Reshaping an antibody against a DUF4325 domain-containing protein

The target is a DUF4325 domain-containing protein from Methanosphaera sp. rholeuAM74, and the sequence used here may be just one domain of it.

Target: MTIELKIVNYLDEYLISDKMAIALFNQIKNISDEKIIFDFTDVKHITPDFATQYVFIRENMAKNIEEINLTEEQKAIFMIAKIEL

The site is a largely helical surface where nonpolar I22, F25, F56 and I57 lie among polar residues such as D18, Q53 and N60. It extends to the end of the chain, I83, E84 and L85. The starting antibody Fv meets the helices mainly with its light chain (VL) and the chain end with its heavy chain (VH).

Starting design: VH: DVQLQESGPSLVKPSQTLSLTCSVTGDSSTSGAWSWIRKFPGNRLEYMGYVGYRGSTLYNPSLKSRISITRDTSKNQYYLDLNSVTTEDTATYYCANKNLEYWGQGTLVTVSA VL: DIVLTQSPATLSVTPGNSVSLSCRASQSIIDALHWYQQKSHESPRLLIKAASTRMSGIPSRFSGSGSGTDFTLSINSVETEDFGMYFCQQALLRLLTFGGGTKLEIK

The two are predicted to dock like this:
Amino acid sequence: MTIELKIVNYLDEYLISDKMAIALFNQIKNISDEKIIFDFTDVKHITPDFATQYVFIRENMAKNIEEINLTEEQKAIFMIAKIEL
Amino acid sequence: DVQLQESGPSLVKPSQTLSLTCSVTGDSSTSGAWSWIRKFPGNRLEYMGYVGYRGSTLYNPSLKSRISITRDTSKNQYYLDLNSVTTEDTATYYCANKNLEYWGQGTLVTVSA
Amino acid sequence: DIVLTQSPATLSVTPGNSVSLSCRASQSIIDALHWYQQKSHESPRLLIKAASTRMSGIPSRFSGSGSGTDFTLSINSVETEDFGMYFCQQALLRLLTFGGGTKLEIK
Repeated sequence: MTIELKIVNYLDEYLISDKMAIALFNQIKNISDEKIIFDFTDVKHITPDFATQYVFIRENMAKNIEEINLTEEQKAIFMIAKIEL
Repeated sequence: DVQLQESGPSLVKPSQTLSLTCSVTGDSSTSGAWSWIRKFPGNRLEYMGYVGYRGSTLYNPSLKSRISITRDTSKNQYYLDLNSVTTEDTATYYCANKNLEYWGQGTLVTVSA
Repeated sequence: DIVLTQSPATLSVTPGNSVSLSCRASQSIIDALHWYQQKSHESPRLLIKAASTRMSGIPSRFSGSGSGTDFTLSINSVETEDFGMYFCQQALLRLLTFGGGTKLEIK
């Protein structure tokens, strides 16, 4: 009912484009679990383009998504994206 | 409890700039992104773009050289400027929040000589 | 660009009967598909978010289904207040796009 997915196994250590955020959510579209936990361990960089697209998709989907192991810098980039949108 | 209202001219001449104001009241008026949408005769909707809380913008590429969306946070107002209009810009113009849950009443703008 | 194709363009129904409205996306949008109702002289009203989540205050006779490219809005036992335009809208890309609409009218 909950699945934990390590981001670098699905994408890259560098999360730089909005297309990467779209690709992430497309890969998880058929997961039947009600809750998905994205584990950001080993992610080295997140750009505003990725973060904004990620937050936008997350807020327009029905699935429950939680992020873990974000650095303080990464938490800040996601918070800025949430405020902007 | 968010309320939006469009205001501006109902008639604009070709080659001029169409300028509209969206006035926003309610609990969410100072945060998030705000959008402009238009509805052409024949019921076709077109998303024009948004301005974010910190002033970032996204514009429909079909309008990119002509469109400007700006904000004045002290007045809770958002502005649409569309320059070099033609009769094909005749439409009802709506402002809305980014997720398009709250819409203004719409204002018909006719572009005619 | 993501193109949304709605069908039929017009749907005539006798009140009390049920209908289904179709929206097809040119590429997968997962479940990021919203449905709007617009009655004459009114602004669009958000009915269904994320393919199937009914908004607060929307009657239970409205339901949404589908994922990927094929989406359906169902109205069980249509009431006279339901006549008007229905639009689907993708929310996968921040540059939002709308379907061409389905007109629901009295038979």

All structures and binding effects described here are computed, not measured. Antibody residues carry a VH or VL label and are numbered sequentially along each chain, rather than by an antibody scheme; unlabelled residues belong to the target. Each design is built on, and compared with, the current lead, initially the starting Fv.

VH G52S + VL L92E is predicted to diminish binding sharply. In the lead, VH G52 grazes E84, while VL L92 rests against I57 and hydrogen-bonds to Q53 through its backbone. The variant cannot be placed reliably. Crowding near E84 or a charge beside nonpolar I57 could be responsible.

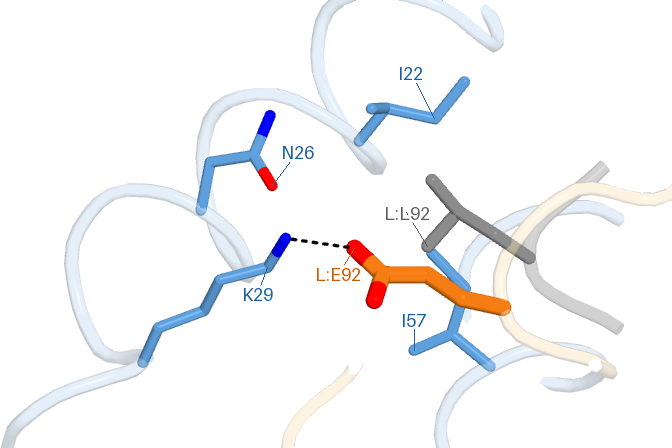
VL L92E near target I22, N26, K29 and I57, with the old side chain gray, the new one orange and target residues blue. In every panel, a dashed line is a polar contact in that particular model; some don't hold up in repeat predictions, and the text doesn't count them.

VL I30L leaves predicted binding about the same, and the lead stays. Leucine covers F25, K29 and M61 just as isoleucine does, suggesting that this patch accepts either shape of greasy side chain.

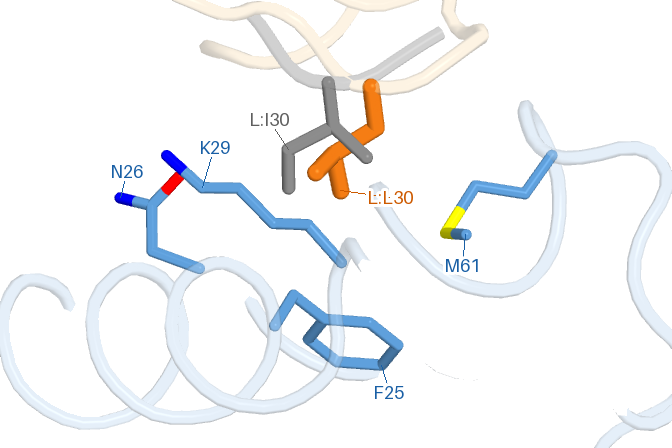
VL I30L beside target F25, N26, K29 and M61.

With VH G32P + VL A91P, binding is predicted to diminish. VH G32 skirts the target's chain end, and VL A91 sits against F56 and N60. No dependable model of the variant complex emerges, but proline restricts the backbone and could distort either loop.

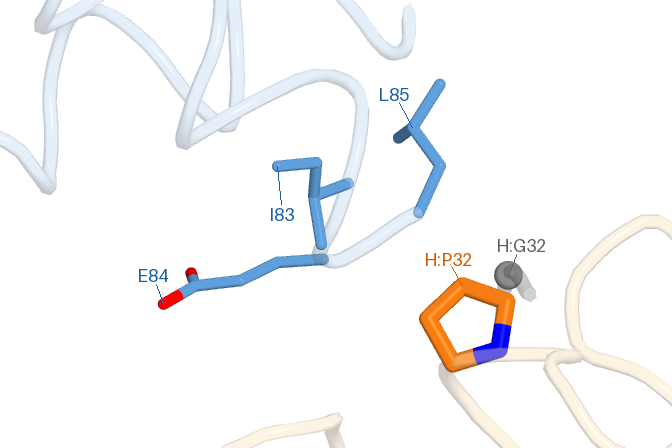
VH G32P near target I83, E84 and L85.

VH G32D + VL A50I is predicted to diminish binding greatly. Both mutations enlarge small residues close to the target, with VL A50 lying against M61 and A62. The new arrangement is uncertain, so lack of room is only a possible cause.

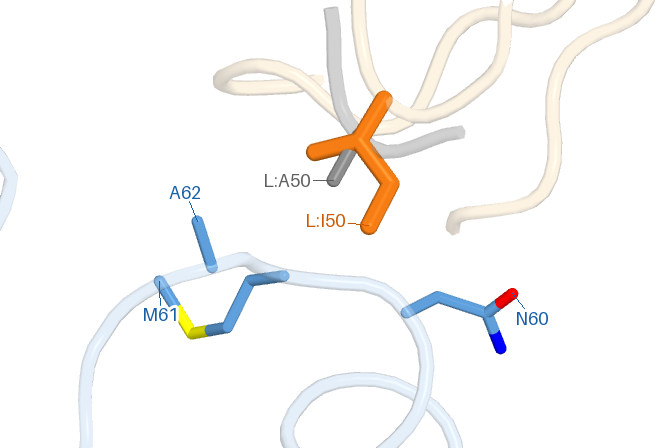
VL A50I near target N60, M61 and A62.

VH Y53D + VL L93Q + VL R94K is also predicted to diminish binding. The original residues contact I83 and E84, I22, and D18, T52 and F56, respectively. The variant finds no clear docking position. An aspartate near acidic E84 may be unfavorable, though the three effects cannot be separated.

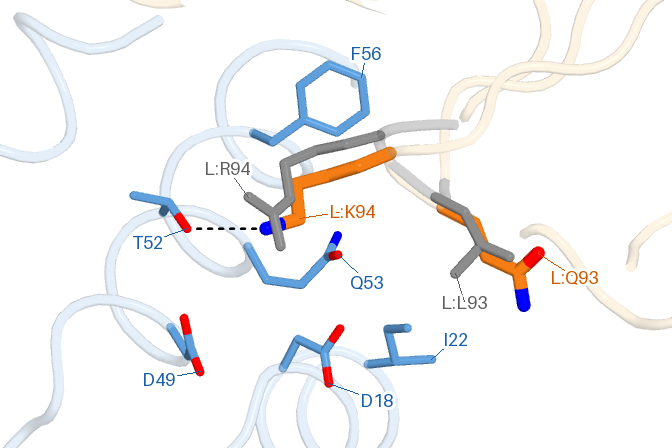
VL R94K and VL L93Q amid target D18, I22, D49, T52, Q53 and F56.

For VL L93M + VL R94S, predicted binding is essentially unchanged, so neither is kept. Methionine preserves the contact with I22. Serine gives up the arginine's salt bridge to D18 and its packing against T52 and F56, while VL D31 gains a hydrogen bond to the K63 backbone. The salt bridge appears dispensable here.

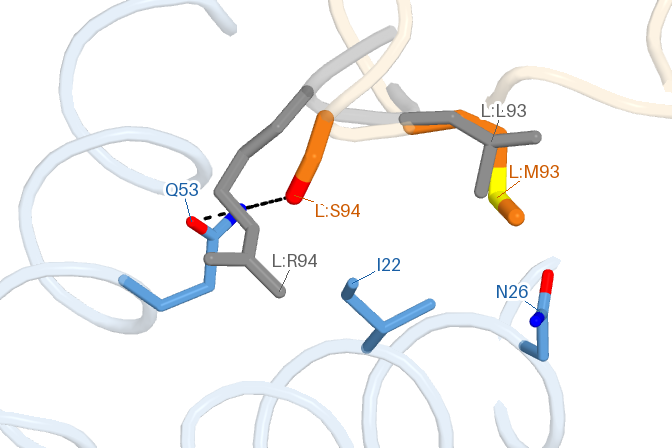
VL R94S and VL L93M near target I22, N26 and Q53, with the old binder laid onto the new pose.

VL A91V + VL R94P is predicted to diminish binding. Both original residues touch F56, and the variant's placement is unresolved. Since serine was tolerated at VL 94, a constrained backbone or the added bulk at VL 91 is a likelier cause than the missing arginine.

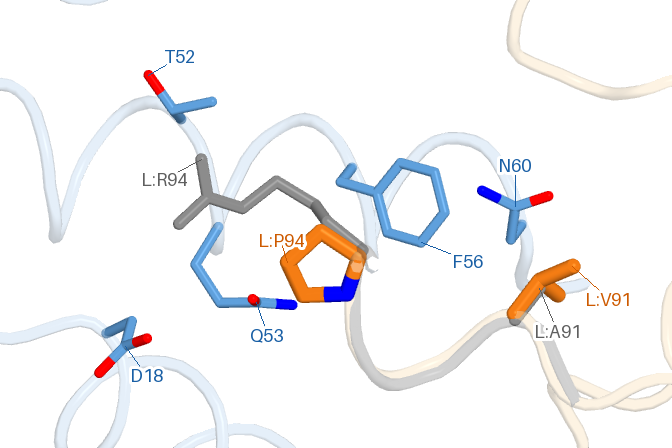
VL R94P and VL A91V near target D18, T52, Q53, F56 and N60, with the variant laid onto the earlier pose.

VH A33R + VH Y53Q is predicted to boost binding and becomes the current lead. Where alanine reached only L85, arginine also lies against F56, forms a salt bridge with E59 and makes a backbone hydrogen bond with L85. Glutamine keeps the I83 contact but loses the tyrosine's backbone bonds to E84. The arginine's reach is a plausible source of the gain, although it is not tested alone.

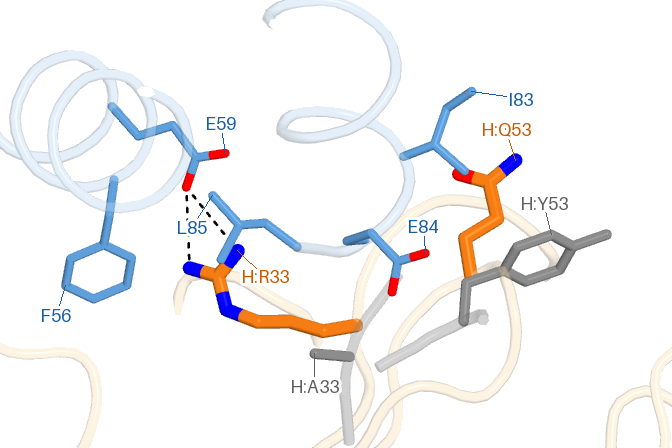
VH A33R and VH Y53Q with target F56, E59, I83, E84 and L85.

VH K98S + VL T53I makes little difference to predicted binding and is set aside. VH 98 only brushes E59 before and after. The isoleucine settles more closely against A62, but this peripheral contact seems to add little.

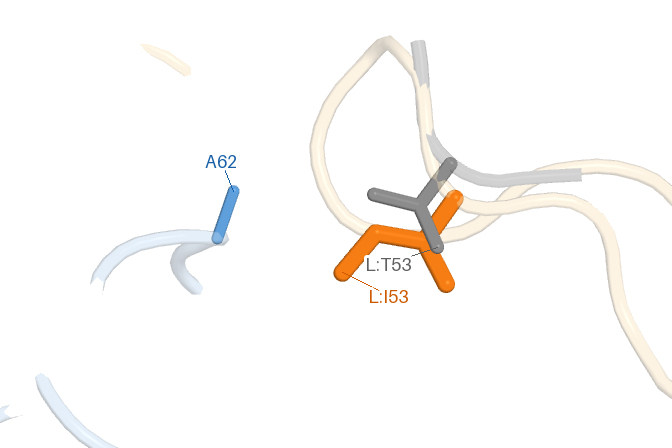
VL T53I beside target A62.

A steep drop in binding is predicted for VL I30Q + VL A91Q + VL R94W. The lead uses these positions to cover F25, N26 and K29, F56 and N60, and T52, F56 and L85, respectively. No trustworthy pose results. Polar amides on partly nonpolar surfaces and a bulky tryptophan are all possible liabilities.

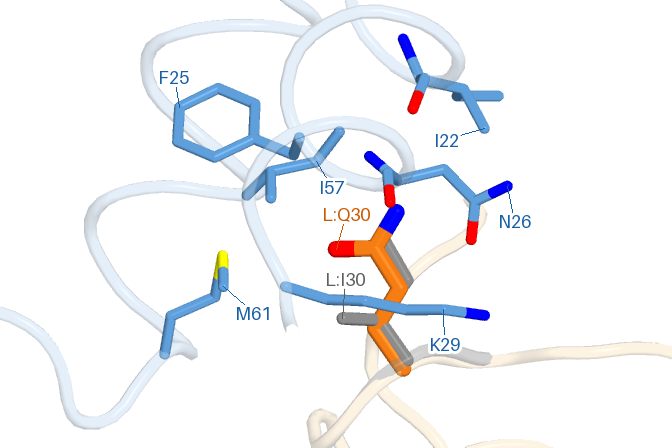
VL I30Q near target I22, F25, N26, K29, I57 and M61, with the variant laid onto the earlier pose.

VL A91V alone is predicted to leave binding much as it is, and the lead holds. Valine keeps the N60 contact but not the one with F56, and VL H34 loses its hydrogen bond to N60. This tolerance points toward proline as the problem in VL A91V + VL R94P, though that design had a different parent.

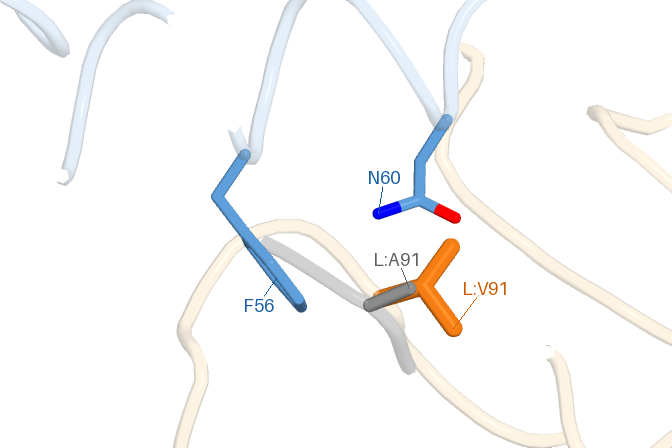
VL A91V beside target F56 and N60.

VL A32L + VL A91V + VL L93E is predicted to boost binding, and all three are carried forward. Leucine lies against N60 and M61, where alanine hardly reached N60. Valine contacts both F56 and N60, glutamate leans on I22, and VH Q53 regains backbone bonds to E84. Because valine alone was neutral, the gain probably needs at least one partner, perhaps the leucine filling space over M61.

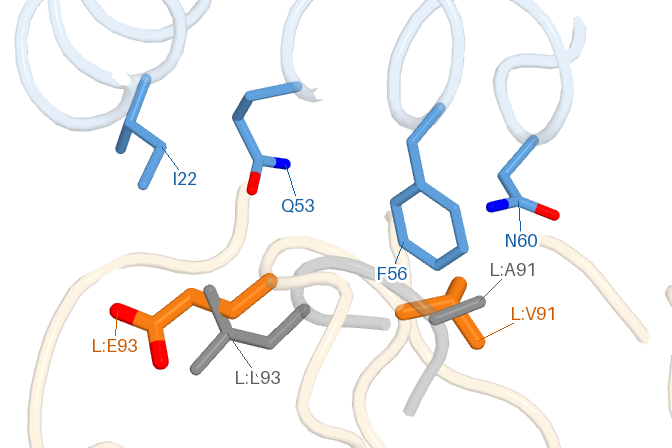
VL A91V and VL L93E with target I22, Q53, F56 and N60.

VL A50V + VL R94F is predicted to diminish binding substantially. Valine merely skims N60, M61 and A62, while phenylalanine keeps the T52 and F56 contacts and adds L85. However, VH R33 and VH Q53 lose their backbone pairing with E84, and VH Q53 leaves I83. The added nonpolar bulk may disturb the heavy chain's hold.

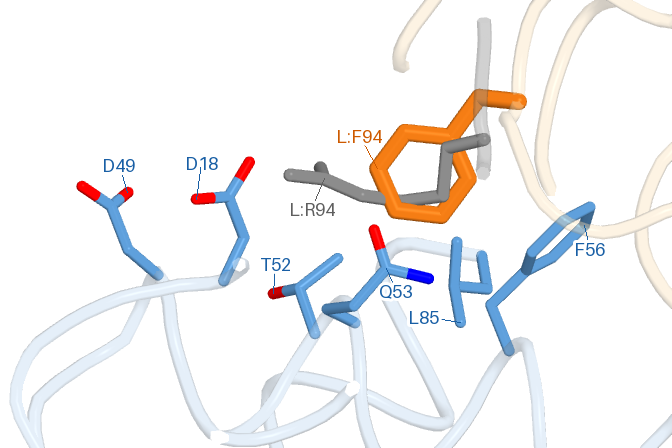
VL R94F amid target D18, D49, T52, Q53, F56 and L85.

With VL M55E + VL L92M, binding is predicted to get a boost, giving a new lead. VL 55 has no lasting target contact in either form. At VL 92, methionine retains I22 and the backbone bond to Q53 but loses I57. VL V91 gains a backbone bond to N60, while VH Q53 loses its backbone pairing with E84. These trades do not clearly explain the gain.

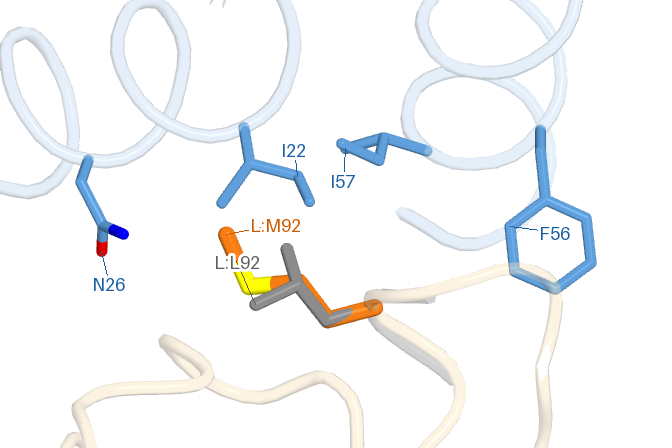
VL L92M near target I22, N26, F56 and I57.

VH R33L + VL M92L + VL E93T is predicted to diminish binding. VH L33 still touches L85 but lacks the arginine's F56 contact and its hydrogen bonds to the chain end. VL L92 recovers I57, whereas threonine loosens the contact with I22. The result fits a useful role for VH R33, though it also reverses a mutation from the previous gain.

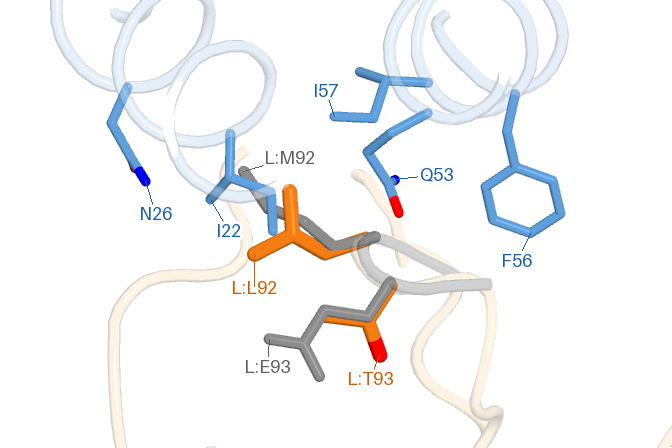
VL M92L and VL E93T near target I22, N26, Q53, F56 and I57.

VH Y50L + VH G52L is predicted to diminish binding severely. VH 50 loses its light touch on T52 and L85. The leucine replacing glycine presses against E84, while VH Q53 and VH R54 lose I83 and VH Q53 loses its bond to E84. A side chain at VH 52 may push the loop away, consistent with the earlier design containing serine there.

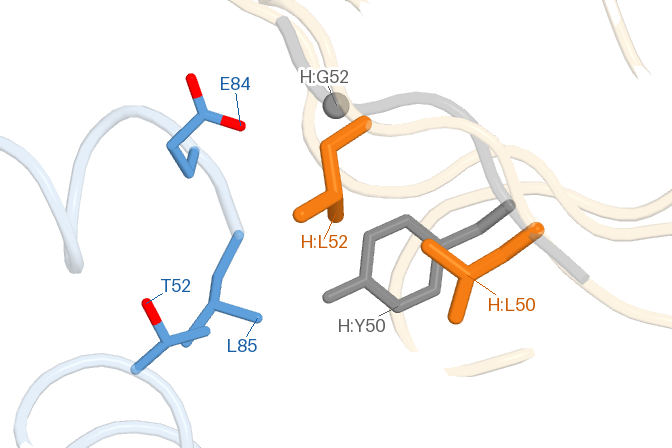
VH G52L and VH Y50L near target T52, E84 and L85.

A large loss of binding is likewise predicted for VH G32R + VH S56N. Arginine only grazes I83 and L85, and asparagine touches E84 without the serine's hydrogen bond. VH Q53 and VH R54 also lose backbone bonds to E84, suggesting that this polar network accommodates larger residues poorly.

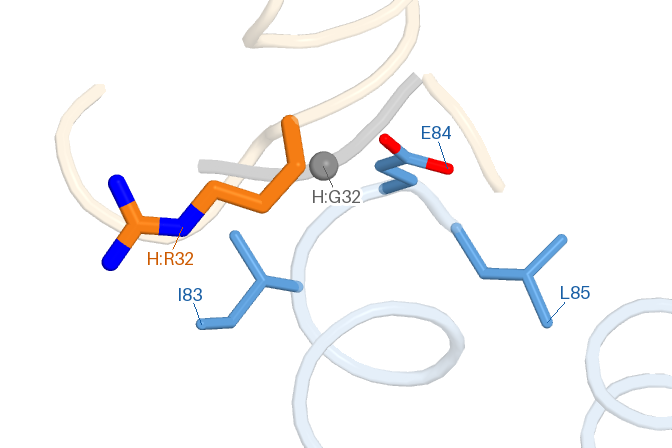
VH G32R near target I83, E84 and L85.

VL A50D is predicted to boost binding and becomes the lead. Alanine makes no persistent contact in the parent, and aspartate only just reaches N60. Elsewhere, VH Q53 and VH S56 gain backbone bonds to E84, and VL I30 meets M61. The benefit may be indirect, as the aspartate's own contact explains little.

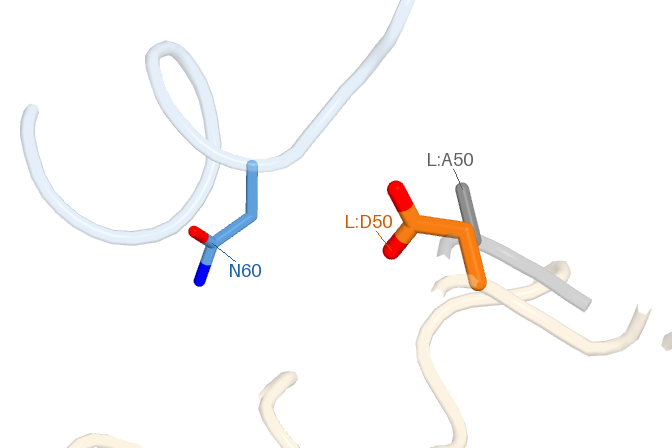
VL A50D beside target N60.

This design is the best overall, with a confidently modelled interface and far stronger predicted binding than the start. It carries VH A33R + VH Y53Q and VL A32L + VL A50D + VL M55E + VL A91V + VL L92M + VL L93E.

Final design: VH: DVQLQESGPSLVKPSQTLSLTCSVTGDSSTSGRWSWIRKFPGNRLEYMGYVGQRGSTLYNPSLKSRISITRDTSKNQYYLDLNSVTTEDTATYYCANKNLEYWGQGTLVTVSA VL: DIVLTQSPATLSVTPGNSVSLSCRASQSIIDLLHWYQQKSHESPRLLIKDASTRESGIPSRFSGSGSGTDFTLSINSVETEDFGMYFCQQVMERLLTFGGGTKLEIK

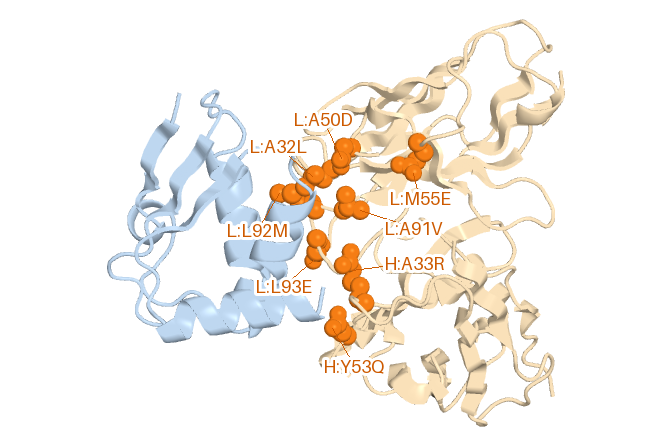
The whole final complex, with the target pale blue, the antibody pale orange and side chains that differ from the start as orange spheres.

The predictions favor a binder that holds the target's chain end while covering its helices. At the chain end, they favor a long arginine at VH 33 spanning F56 and L85, backbone hydrogen bonds to E84 from VH 53 and VH 54, and a small hydrogen-bonding serine at VH 56. Glycine is the safest choice at VH 32 and VH 52, since every replacement fares poorly, although always alongside other mutations.

On the helices, the predictions favor aliphatic side chains: isoleucine or leucine at VL 30 over F25 and M61, leucine at VL 32 over N60 and M61, alanine or valine at VL 91 against F56, and methionine at VL 92 over I22 and I57. VL 93 accepts either a nonpolar residue or glutamate beside I22. VL R94 reaches D18, T52, Q53 and F56, though its salt bridge does not appear essential, and aspartate is preferred at VL 50. On the evidence of combined mutations, the things to avoid are proline in the contact loops, aromatic rings at VL 94, branched nonpolar residues at VL 50, and anything that crowds E84.